User: The target is the DUF4314 domain-containing protein: MKNRHTVVEALRALEGKRVELVEMKDPYTKLKPGTKGTVAFVDDMGTLHVDWDTGSKLGLVHGEDDYRVIK

The starting binder is a nanobody, numbered sequentially along its chain: QVQLQESGGGLVQAGGSLRLSCATSTHIESIDLMAWFRQAPGKEREFVAVLLVKQDFADYANSVKNRFTISRDNAKNTVYLQMNSLKPEDTAVYYCAARLNPEFYPSSERYENWGQGTQVTVSS

This is the structural model for those sequences.
């Protein structure tokens, strides 16, 4: 089923933007608050696929994980 | 659930301005994002503007950047789209949309909500 008109497509405005992690919902994540990265792409589920400066590829789930947009 | 109602559309001459309103039936703080989309006859709906509520971040489609501004009034549960320097190619039905925050709506069956749309017509 196509999701071309879903509201989460608006999140694609974040592609290429810099973000800073505030808090992950998962308590066992190894990324620390304050870690910065660049949004590589946003998928159809609304997950931000981030190239973190630490080398991690851990995704951000909009609406669950806390982050801020640096730019 | 959550209701969205657009208003403020109409007929305006090129170069003019309009402010669209999107009234919500819930507090803005319980919404993940608010967005405006538009659809011209015979075309697919396209992204116009987004407000990421918690991040207090706004962005726009390139075609409207520097002409349109998204803003909010939390006390009125309303999001606005200020449209300046309007062009005939801005003619479309404008829709506001919202994604609800699952932390505020953990039992919701639907997190996406759409308004009915408001017509904007820009004459040359």

Advisor: All structures and binding outcomes here are computed by a predictive model rather than measured.

User: The first trial makes the swaps D32H and L52Y. What happens?

Advisor: The variant is expected to be a much weaker binder, with no reliable pose. In the starting design, D32 in CDR1 rests against the target's H62, and L52 in CDR2 against its L11, L14 and H62. A tyrosine may be too bulky there, though either swap could be responsible.

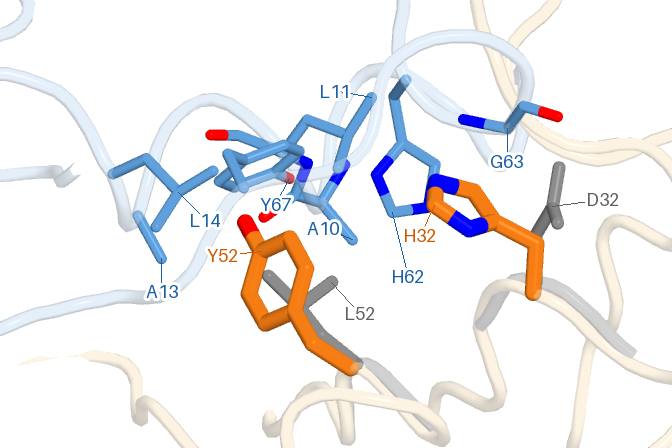
L52Y and D32H laid onto the earlier pose near target L11, L14 and H62, with old side chains gray, new ones orange and target residues blue. Only one of the repeated predictions is pictured each time, with dashes for its possible hydrogen bonds; the text goes by what most predictions agree on, which may be fewer bonds.

User: What about L33M, V50T, E112R and N113S?

Advisor: They underperform badly in silico, again without a dependable pose. The binder's L33 and V50 normally cover V7, A10 and L11 on the target's helix. In CDR3, E112 hydrogen-bonds to the target's V7 backbone, while N113 only grazes that residue. Charge reversal at 112 or added polarity at 50 could hurt, but neither is isolated.

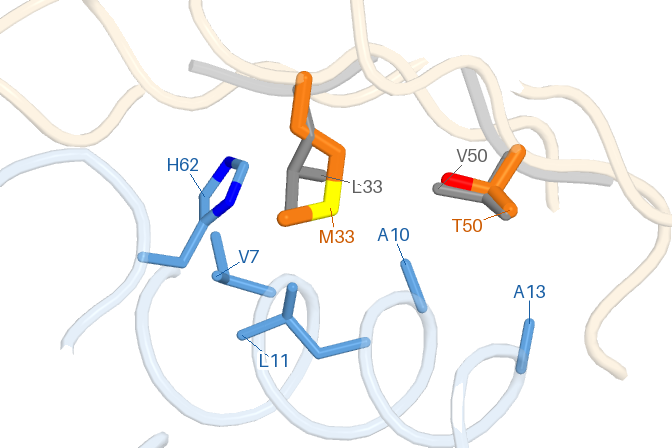
L33M and V50T near target V7, A10 and L11.

User: And V50G with L52N?

Advisor: These are predicted to impair binding severely, leaving the placement uncertain. Glycine removes the side chain facing the target's A10, and asparagine puts a polar amide where leucine meets its L11 and L14. The helix probably needs that hydrophobic cover.

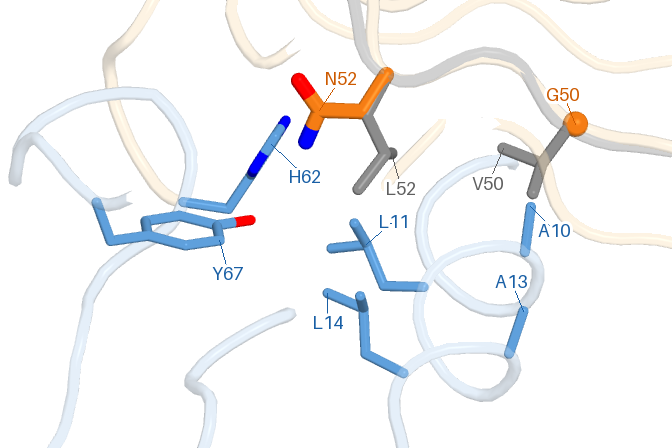
L52N and V50G laid onto the earlier pose beside target A10, L11 and L14.

User: How do D32N, L33I, K54L and E112D fare?

Advisor: Predicted binding is essentially unchanged, so the starting design stays. N32 only brushes the target's H62 and G63, and L54 gives up the lysine's salt bridge to target D66. However, I33 adds target V8 and H62 to the leucine's contacts, and D112 keeps the bond to the V7 backbone. Either the bridge is dispensable or gains offset its loss.

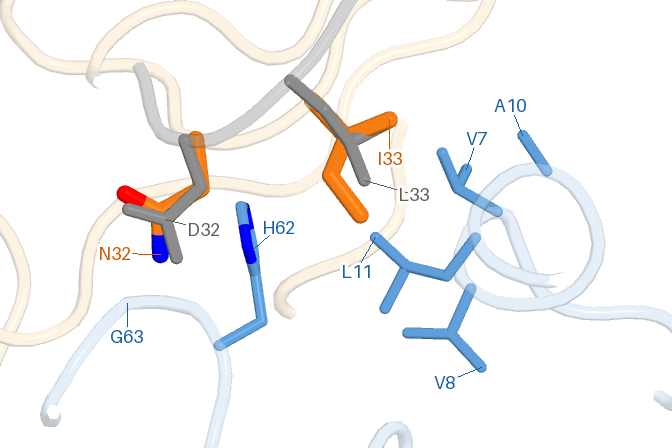
L33I and D32N near target V7, V8, L11 and H62.

User: What do D59S and N113K do?

Advisor: They perform about the same in silico and are not kept. In CDR2, D59 lies against the target's A13 and forms a salt bridge with its K17. Serine hardly reaches either, though the binder's F57 now meets K17. Position 113 still just skims target V7. This charge pair seems inessential.

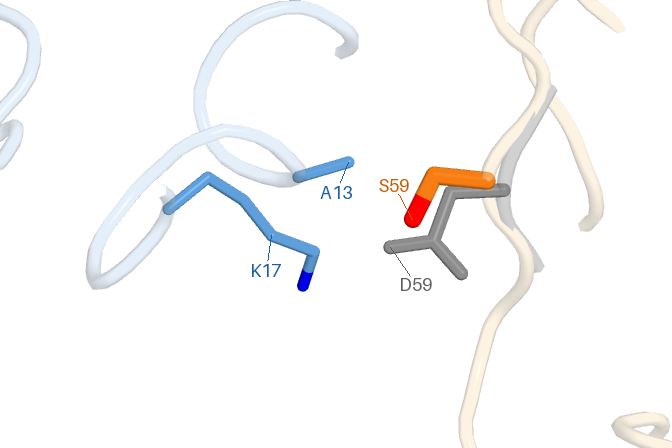
D59S beside target A13 and K17.

User: Next come D59N and R110Y.

Advisor: The pair is predicted to improve binding and gives the best design so far. N59 keeps the contact with target A13 without the salt bridge. In CDR3, R110 has no stable partner, whereas Y110 lies against the target's R4 and T6.

The binder also shifts. Its D32 gains a hydrogen bond to target H62, its framework F47 moves from target A10 to H5, and its E112 loses the bond to V7. The new aromatic contact may help, but the swaps' effects can't be separated.

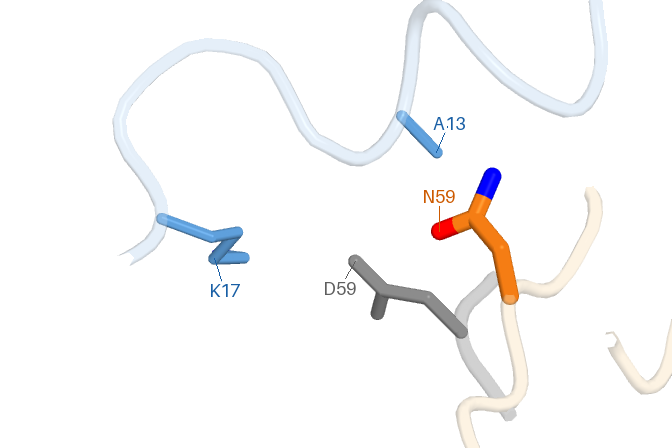
D59N beside target A13 and K17.

User: Building on that, what about F57G and E103D?

Advisor: This version is expected to be a far weaker binder. F57 in CDR2 spans the target's A13 and L14 on the helix and K17 and V69 on the strands. Glycine retains only a faint touch on V69, and the pose moves. In CDR3, D103 no longer sits near the like-charged target D66 as E103 does, but any relief seems outweighed by losing the ring.

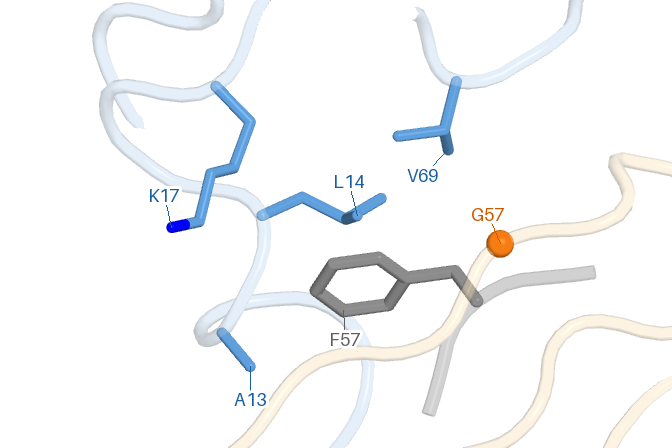
F57G with target A13, L14, K17 and V69.

User: And L33I, R99H, Y105K and E109L together?

Advisor: They outperform the best design so far in silico, and all are carried forward. I33 lightly touches the target's V7, A10, L11 and H62, where leucine sits on V7. In CDR3, H99 keeps the arginine's contact with V7, L109 keeps a backbone-to-backbone hydrogen bond with it, and position 105 still lacks a stable partner. The binder's Y111 newly meets V7. Less charge around that valine may help, but the contacts single out no swap.

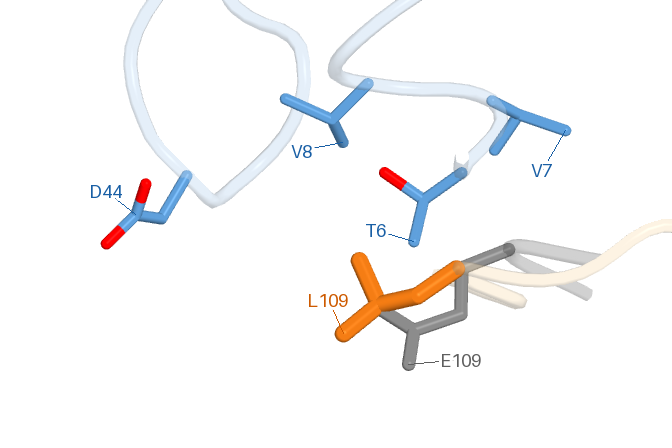
E109L near target T6, V7, V8 and D44.

User: What does I33Q do?

Advisor: It is predicted to improve binding and becomes part of the best design so far. In place of isoleucine's glancing contacts, glutamine packs against the target's V7 and hydrogen-bonds to its backbone. Backbone groups near a helix end often lack partners, which may explain why an amide suits this spot. CDR3 also engages further: E103 meets target G63, and K105 meets target G46 and bonds to the H62 backbone.

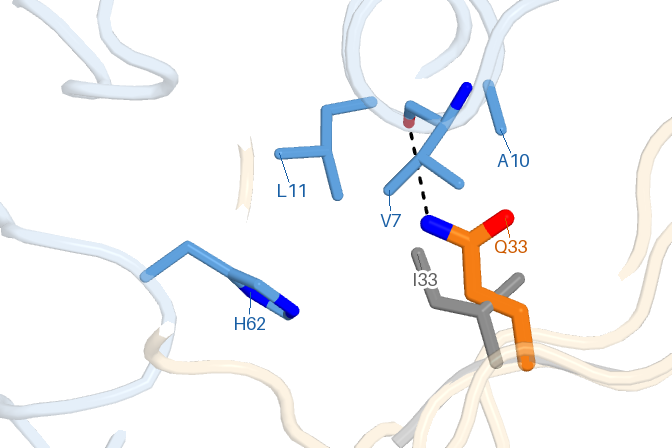
I33Q near target V7, A10, L11 and H62.

User: How about V50L, L52D, E103Q and S107K?

Advisor: A large drop in binding is predicted, and no trustworthy pose emerges. Before the swaps, V50 contacts the target's H5 and A10, L52 its L11 and L14, E103 its G63, and S107 in CDR3 its D44. Burying aspartate against leucines is plausibly costly. K107 might seem a match for D44, but its own effect can't be read here.

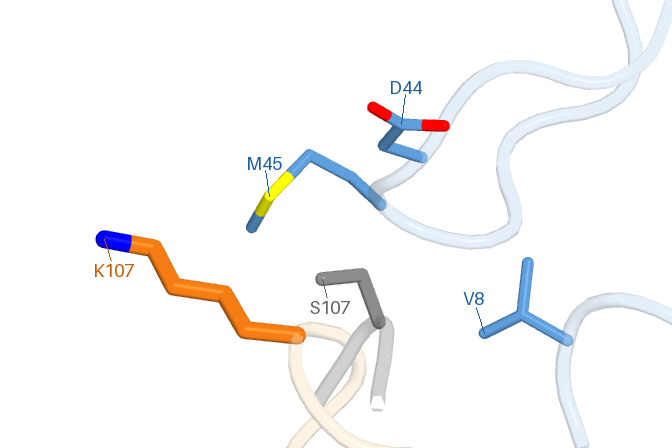
S107K laid onto the earlier pose near target V8, D44 and M45.

User: What happens with D32N, Q55V, S107L and L109V?

Advisor: The set underperforms in silico. N32 loses the aspartate's hydrogen bond to target H62, and L107 leaves target D44. V109 keeps the backbone bond to target V7 but not the packing. In CDR2, V55 retains the glutamine's contacts with target Y67 and V69 and adds H62, yet the neighboring K54 loses its bridge to D66. Any of these losses could contribute.

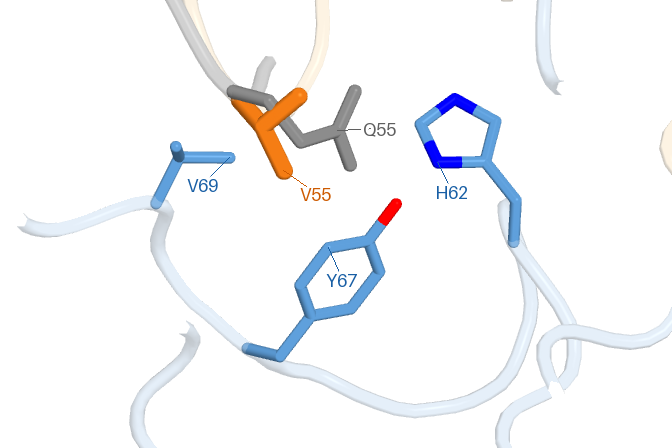
Q55V with target H62, Y67 and V69.

User: And N59P?

Advisor: That variant is expected to be a weaker binder. Proline sits on the target's A13 just as asparagine does, while the binder's distant Y110 loses a contact with target N3. The local contacts don't explain the result, though proline's rigid backbone and missing amide hydrogen may strain this part of CDR2.

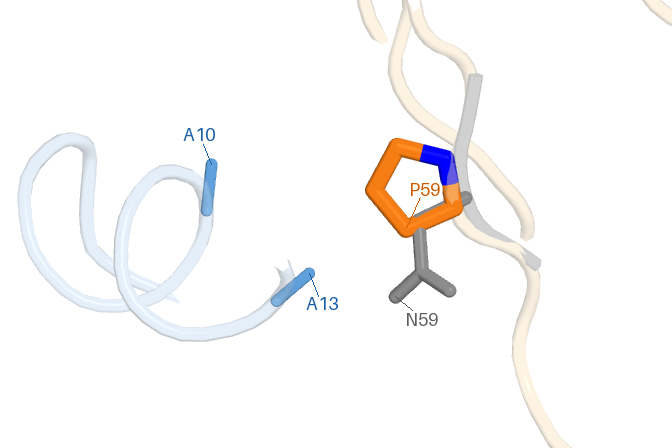
N59P beside target A10 and A13.

User: What about Y111F?

Advisor: It is predicted to impair binding sharply, although only a hydroxyl is removed. Y111 packs against the target's V7, whereas F111 merely brushes its N3, H5 and T6. The binder's E103 and K105 also lose their hold on target G63, G46 and the H62 backbone. The hydroxyl may help position CDR3, though no hydrogen bond from it to the target is seen.

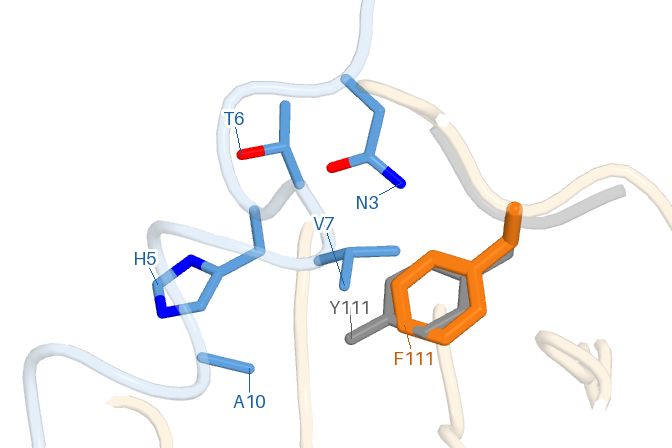
Y111F near target N3, H5, T6 and V7.

User: What does F57G do on its own?

Advisor: It underperforms the best design so far in silico. The ring's contacts with target A13, L14 and K17 vanish, V69 is scarcely touched, and the pose shifts. The binder's Q55 and A58 form new backbone hydrogen bonds, to target V69 and K17 respectively, but these apparently can't replace the broad aromatic surface.

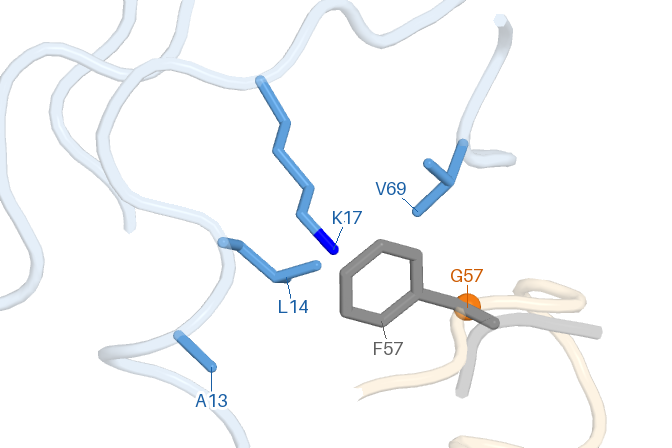
F57G alone, with target A13, L14, K17 and V69.

User: And K54E?

Advisor: Weaker binding is predicted. The salt bridge to the target's D66 gives way to neighboring negative charges, and the binder's E103 and K105 lose contact with target G63 and G46. Since the earlier set containing K54L breaks even, repulsion may matter more than the missing bridge.

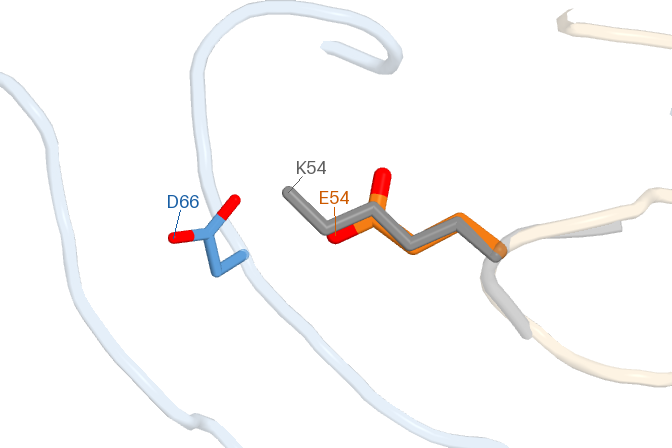
K54E beside target D66.

User: How does S107L fare alone?

Advisor: It is expected to make a weaker binder. Serine sits against the target's D44, while leucine turns to its V7 and V8. The binder's L109 then loses its packing on V7, and K105 its packing on target G46 and H62. The larger side chain seems to disturb CDR3, which could also account for the earlier decline with this swap.

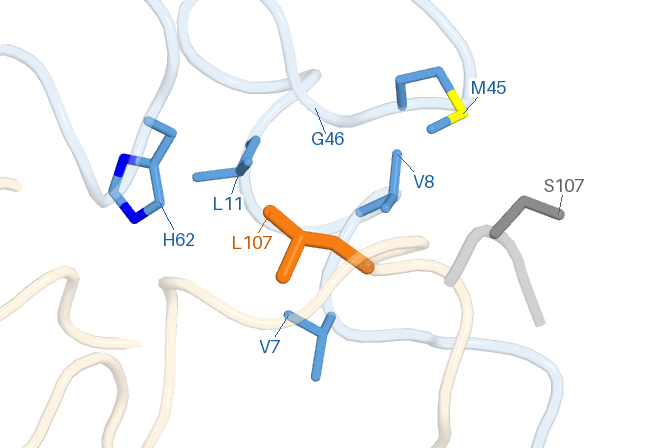
S107L near target V7, V8, G46 and H62, with the old binder laid onto the new pose.

User: Which design is best overall, and what does this target want?

Advisor: The best carries L33Q, D59N, R99H, Y105K, E109L and R110Y. It is expected to be a far stronger binder than the starting design, and its interface is predicted with confidence.

Its sequence is: QVQLQESGGGLVQAGGSLRLSCATSTHIESIDQMAWFRQAPGKEREFVAVLLVKQDFANYANSVKNRFTISRDNAKNTVYLQMNSLKPEDTAVYYCAAHLNPEFKPSSLYYENWGQGTQVTVSS

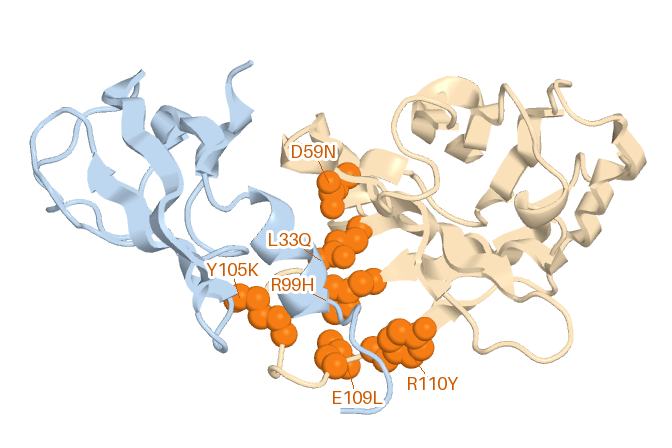
The whole final complex, with the target pale blue, the binder pale orange and side chains that differ from the start as orange spheres.

The predictions favor a binder that surrounds the target's V7, with glutamine at 33 and the main chain at 109 bonding to its backbone, and H99, L109 and tyrosine at 111 packing against it. Further along the helix, they favor hydrophobic cover: an aromatic ring at 57 and probably V50 and L52, which only ever change alongside other swaps.

Around the rim, they favor D32 and K105 bonding to target H62, lysine at 54 facing target D66, and a small serine at 107 beside target D44. Y110 is part of an improving pair, and position 59 seems to need no charge.

They disfavor glycine at 57, glutamate at 54, proline at 59, leucine at 107, phenylalanine at 111 and, less certainly, polar or bulkier replacements at 52.